A minibinder against a LexA family protein

A phenylalanine on a strand of the target, next in sequence to a tryptophan, marks the site where this 75-residue minibinder sits. The target is a LexA family protein from the Pseudomonas syringae group. All structures here are modeled, so every effect on binding is a prediction, not a measurement.

Target sequence: GFFYRYEISDYDSKGPAFWLEVKGDSMTAPTGVSVPEGMMILVDTEADVQPGKLVIAKLPASNEATFKKLVEDGGVRYLKPLNPAYRMIECGADCRIIGVAVRMTGRL

Starting binder: MSKIEELMELLREFLKEQGKPGAEIYYEEIEGEIYIIIRTDLTDVTVLENFIEFMREYPELFKGVKSVVIRPVKN

Swaps are always in the binder, and each candidate is built on, and compared with, the best design so far.

1. Binder loop residue E31 has no stable target contact, while R56, in helix 2, rests on target P16 and forms a salt bridge with target E46. Do E31->F and R56->V gain or lose predicted affinity? They lose a great deal. F31 finds no partner, and V56 keeps P16 but cannot bridge to E46. The missing charge pair is a likely cause, though the swaps are not separated.

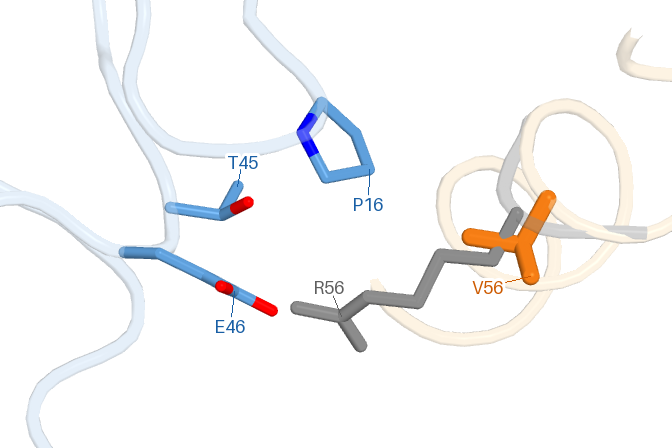
R56->V beside target P16, T45 and E46, with the old side chain gray, the new one orange and target residues blue. Each close-up shows one of several predicted models, with close polar atoms joined by dashes; the description keeps to bonds found in a majority of the models.

2. Might R56->F alone, replacing that same partner of target P16 and E46, be expected to bind more poorly? Yes, poorer binding is expected. The ring lies against target P16, T45 and E46, but such packing apparently cannot replace a positive charge beside the glutamate.

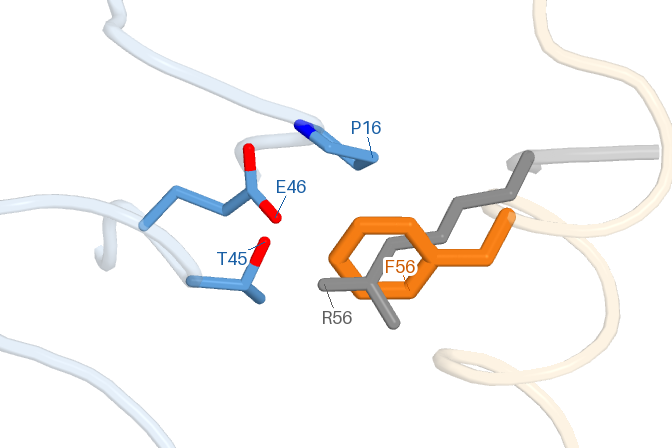
R56->F with target P16, T45 and E46.

3. Binder loop residue D41 grazes target K23. In strand 3, I70 packs against target F18 and L20 and makes backbone hydrogen bonds to W19 and E21. Is predicted binding impaired by D41->F with I70->V? No, it's preserved, though the pair is not kept. F41 leans on K23, while the smaller V70 holds only L20 and the W19 bond. Gains and losses may cancel.

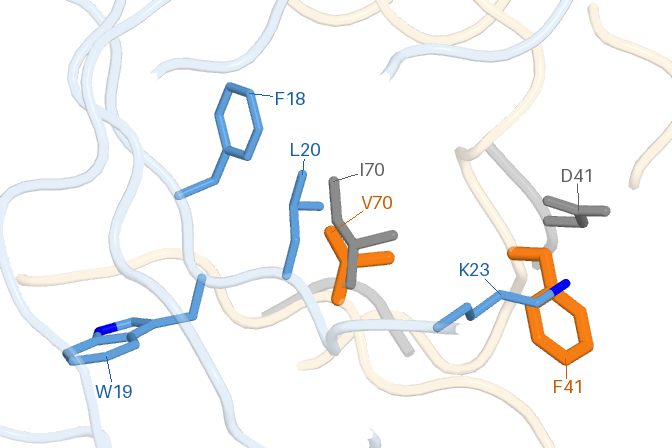
I70->V and D41->F with target F18, W19, L20 and K23.

4. I30, in binder strand 1, touches target Y4. Does I30->H raise or lower modeled affinity? Neither; it is conserved, and I30 stays. The histidine meets target F3 instead, suggesting that this spot is undemanding.

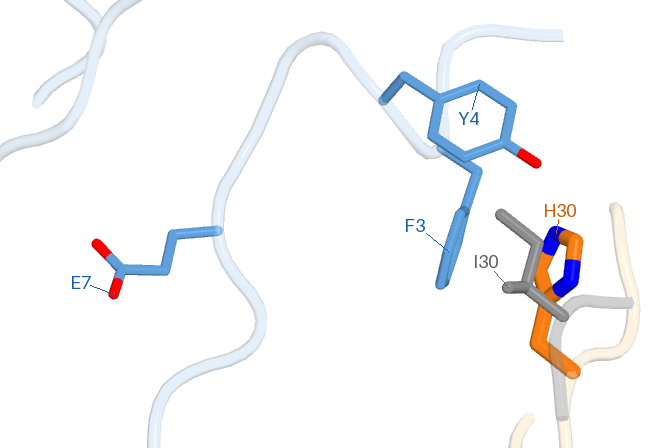
I30->H with target F3, Y4 and E7.

5. Binder E28, in strand 1, brushes target F3, and V69, in strand 3, packs against target F3 and W19. Might E28->D with V69->N be expected to weaken binding? No; binding should be similar, and neither is adopted. D28 has no lasting contact. N69 touches target Y6 and W19 and hydrogen-bonds to the E7 backbone, which may compensate for losing F3.

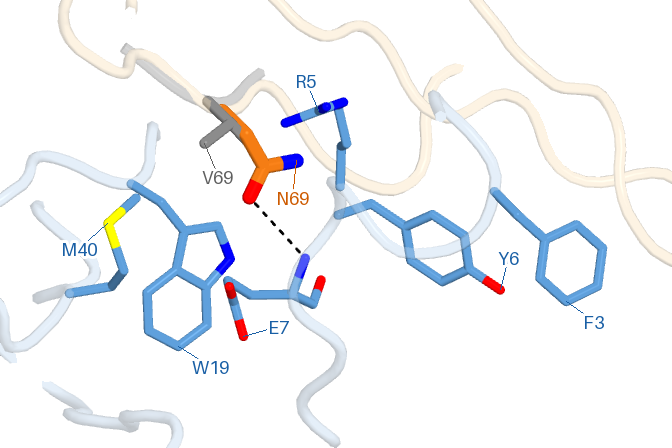
V69->N with target F3, Y6, E7 and W19.

6. Y35, in binder strand 2, makes no consistent target contact. Is predicted binding impaired by Y35->R? Not at all; it's enhanced, and this becomes the best design so far. R35 only skims target Y4, Y6 and E7, but binder V69 now packs on E7 and binder R71 forms a salt bridge with it. Extra positive charge near this glutamate plausibly helps.

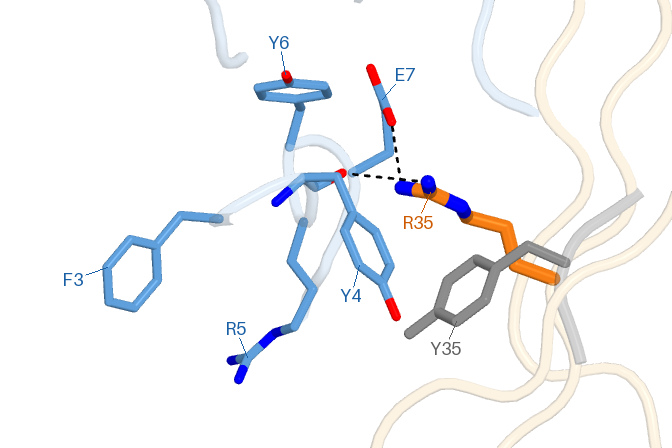
Y35->R with target Y4, Y6 and E7.

7. In binder helix 2, E49 forms a salt bridge with target R96, and R56 meets target P16 and E46. Do E49->D and R56->F together gain or lose computed affinity? They lose heavily. The model cannot place this binder reliably, so no contacts explain the drop. R56->F is suspect from candidate 2, but E49->D may contribute.

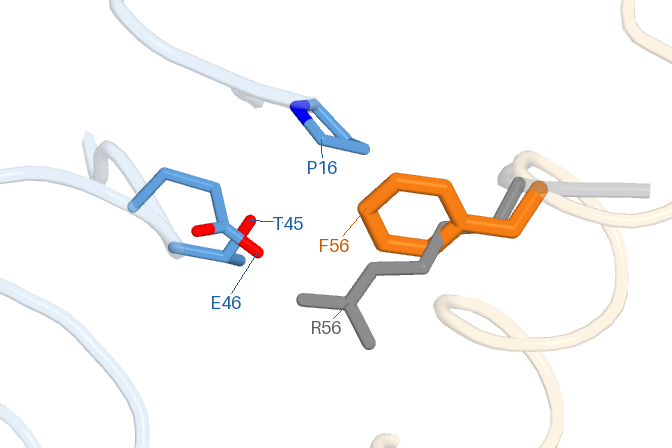
R56->F with target P16, T45 and E46.

8. Among the binder's loop residues, E31 is free of steady contacts and D44 just reaches target N63. Might E31->D with D44->S be expected to bind more poorly? No; binding should be much the same, and the pair is set aside. D31 stays unengaged. S44 hydrogen-bonds to N63, perhaps offset by binder T43 losing its backbone bond to target A65.

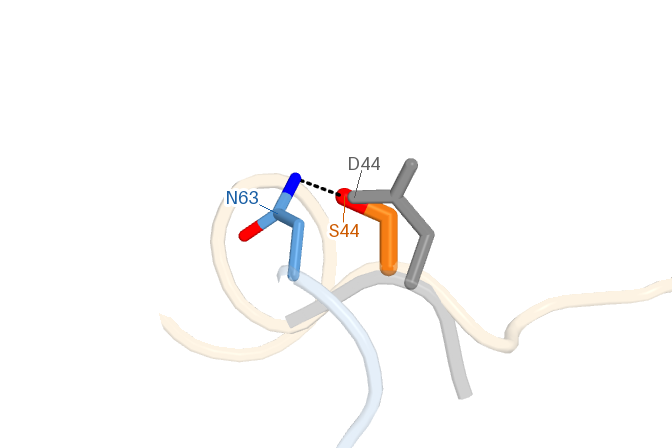
D44->S with target N63.

9. L48, in binder helix 2, sits against target F18. Is modeled binding impaired by L48->F? Yes, severely. The ring touches target F18, L20, I56 and I98, so a shortage of contacts is not the explanation. It may be too bulky for this hydrophobic patch, crowding the helix against the target.

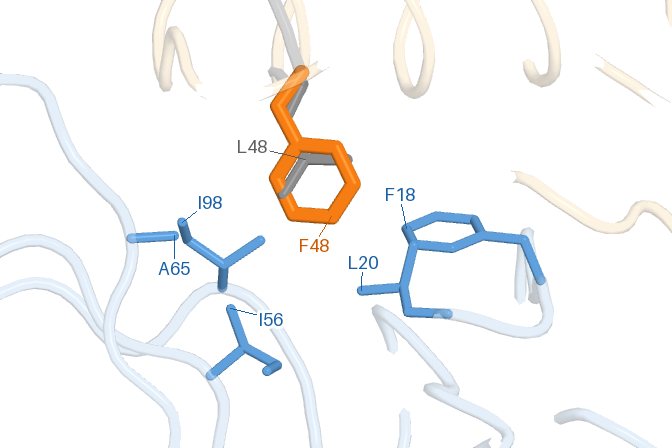
L48->F with target F18, L20, I56 and I98.

10. Binder loop residue T43 makes a backbone hydrogen bond to target A65, and M55, in helix 2, packs against target P16. Do T43->Y and M55->V gain or lose predicted affinity? They lose substantially. Y43 keeps its bond, packs on target E21 and K23 and hydrogen-bonds to the E21 backbone; V55 still touches P16. Elsewhere, binder R71 releases target E7 and binder K66 releases target S9. The binder may have shifted, but neither swap can be singled out.

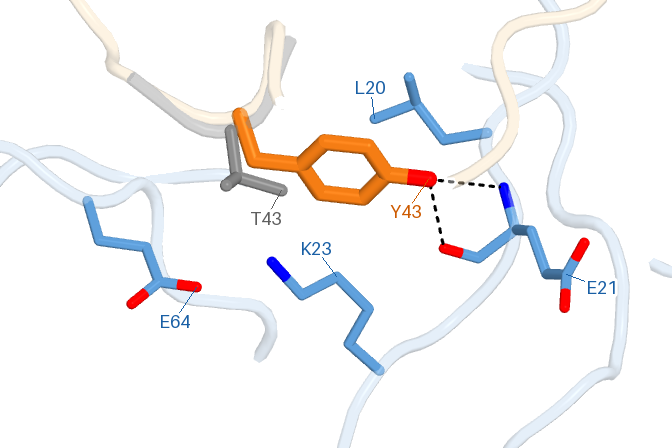
T43->Y with target L20, E21, K23 and E64.

11. Binder V69 now lies against target E7 and W19. Might V69->M be expected to weaken binding? Yes, weaker binding is predicted. Methionine keeps both neighbors and reaches target M40, but binder R71 loses its salt bridge to E7. Since the compact asparagine was tolerated in candidate 5, length may be the problem.

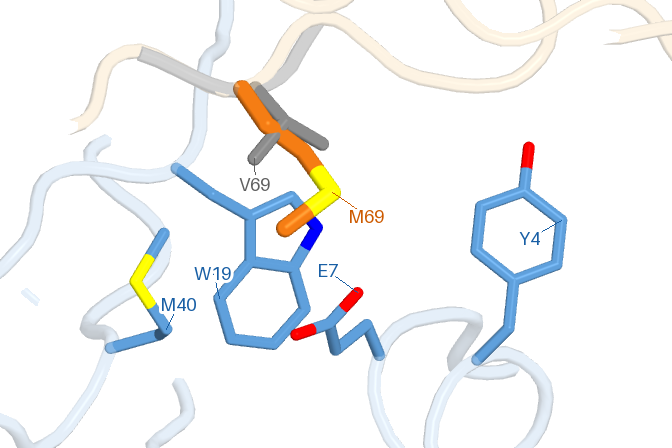
V69->M with target E7, W19 and M40.

12. Binder I70 contacts the target strand from F18 to E21, while R71 forms salt bridges with target E7 and E21 and touches M40. Is predicted binding impaired by I70->L with R71->E? Yes, it is. L70 keeps its packing but drops the backbone bond to E21, and E71 turns to target Y6. Putting a negative charge near those glutamates is the likelier cause, although it is not tested alone.

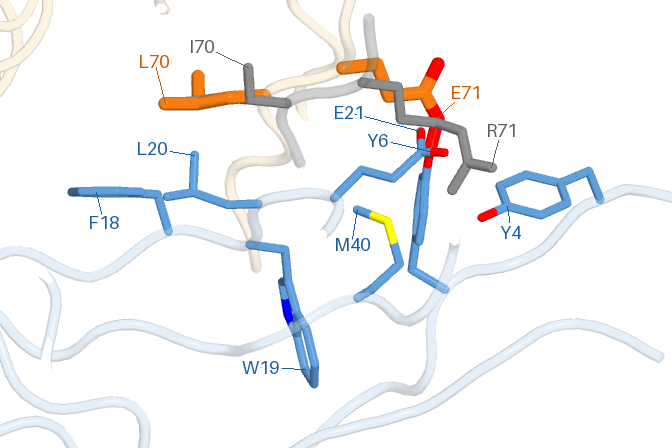
I70->L and R71->E with target Y6, F18, L20, E21 and M40.

13. Binder E49 pairs with target R96. Does E49->D by itself gain or lose modeled affinity? Neither; affinity is conserved, and E49 remains. The shorter acid still makes the salt bridge, so charge seems to matter more than reach. This points to R56->F as the main liability in candidate 7.

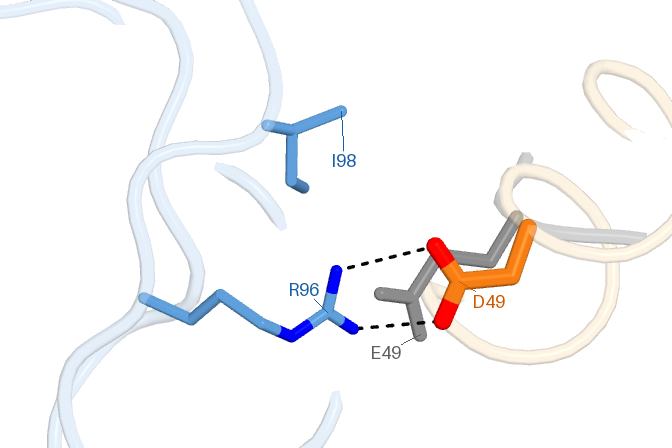
E49->D with target R96 and I98.

14. Binder R35 lightly touches target Y4, Y6 and E7. Might R35->K be expected to bind more poorly? No; binding should be comparable, and arginine is retained. Lysine forms a salt bridge with E7, supporting the idea that positive charge is what serves here.

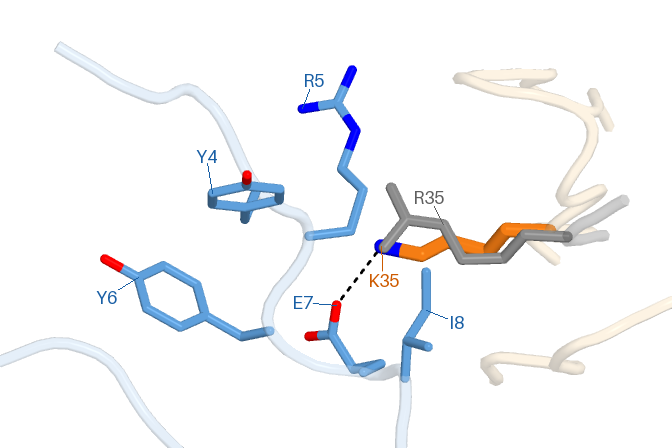
R35->K with target Y4, Y6 and E7.

15. Binder T43 bonds through its backbone to target A65. Is computed binding impaired by T43->I? No, it's preserved, though the swap is not kept. I43 has no stable target contact, so that bond appears dispensable. Binder D44 now packs on target N63, which may compensate.

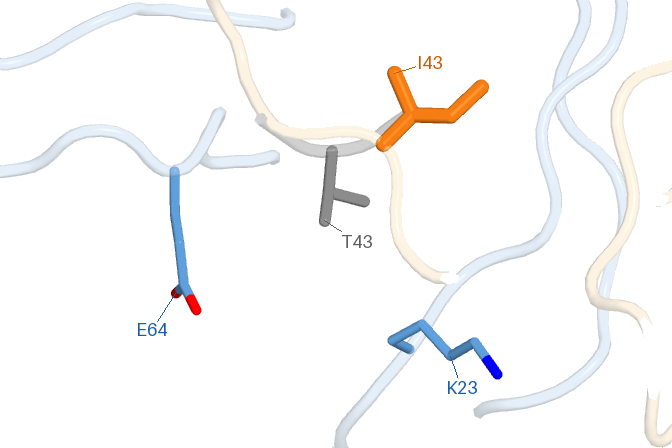
T43->I with target K23 and E64.

16. Binder E28 now has no regular target contact, and R56 still engages target P16 and E46. Do E28->R and R56->Q gain or lose predicted affinity? They lose sharply. R28 finds no partner, and neutral Q56 touches P16 without bridging to E46. The swaps are not separated, but the result fits every other candidate that removes R56.

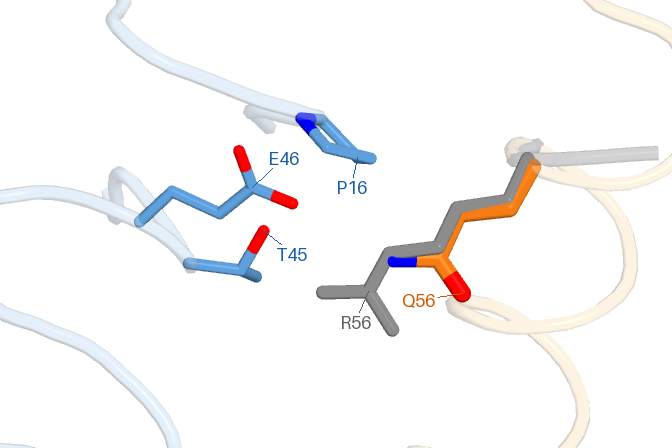
R56->Q with target P16, T45 and E46.

17. Binder D44 grazes target N63. V45, in helix 2, packs against target K58, N63, E64 and I98 and makes a backbone bond to N63. Might D44->S with V45->A be expected to bind more poorly? No; it should bind better, and it becomes the best design so far. S44 hydrogen-bonds to N63, A45 keeps the backbone bond and nestles against target K58 and A65, and binder E49 reaches target I98. Alanine may let the helix settle closer. D44->S brought no gain in candidate 8, but V45->A is never tested alone, so the credit stays with the pair.

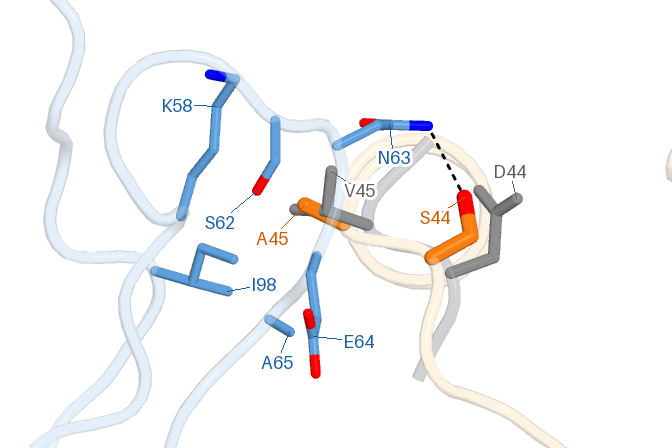
V45->A and D44->S with target K58, N63, A65 and I98.

18. F51, in binder helix 2, skims target F18, while I70 packs on target F18 and L20 and bonds to the W19 and E21 backbone. Is predicted binding impaired by F51->V with I70->F? No, it's maintained, and the pair is not adopted. V51 leaves the interface, and F70 reproduces the isoleucine's contacts. The larger ring may use room freed at position 51.

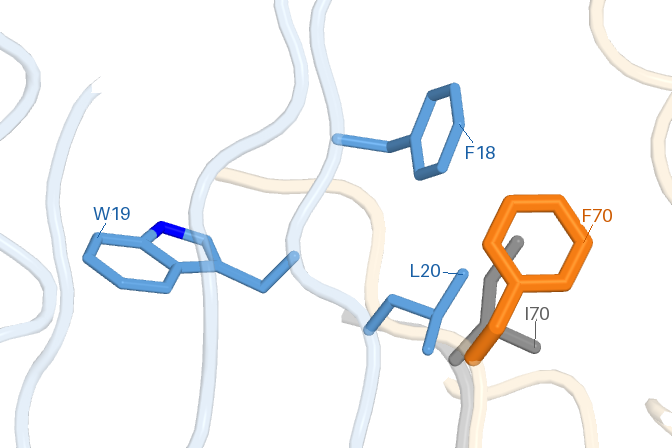
I70->F with target F18, W19 and L20.

The overall best is candidate 17, carrying Y35->R, D44->S and V45->A. Its interface is modeled with confidence, and it is predicted to bind far better than the starting design.

Final binder: MSKIEELMELLREFLKEQGKPGAEIYYEEIEGEIRIIIRTDLTSATVLENFIEFMREYPELFKGVKSVVIRPVKN

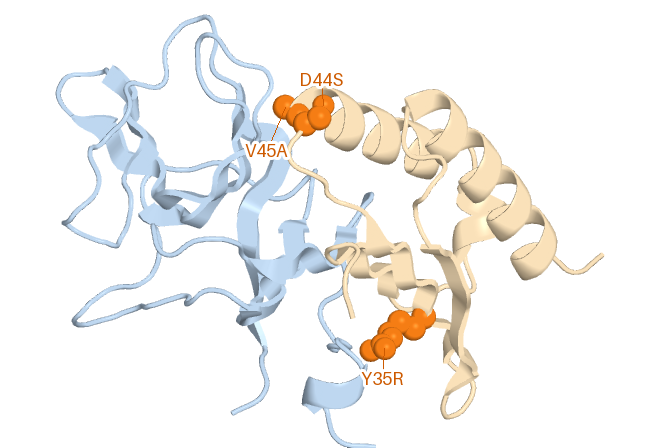
The whole final complex, with the target pale blue, the binder pale orange and side chains that differ from the start as orange spheres.

Against this target, the predictions favor a hydrophobic center bordered by matched charges. Binder V68 and I70 pair their backbones with the target strand at W19 and E21, and join binder L48 and I52 around target F18. Position 70 accepts valine or phenylalanine in the combinations tried, while leucine suits position 48 and a compact side chain suits 69.

Around that center, the models favor arginine at binder position 56 for target E46, arginine at 71 for target E7 and E21, either arginine or lysine at 35 near target E7, and either acid at 49 for target R96. Beside target N63, they prefer the small pair of binder S44 and A45.

They argue against neutralizing binder R56, reversing the charge of R71, adding bulk at 48 or length at 69, and combining T43->Y with M55->V. A side chain that touches more of this target does not necessarily improve predicted binding.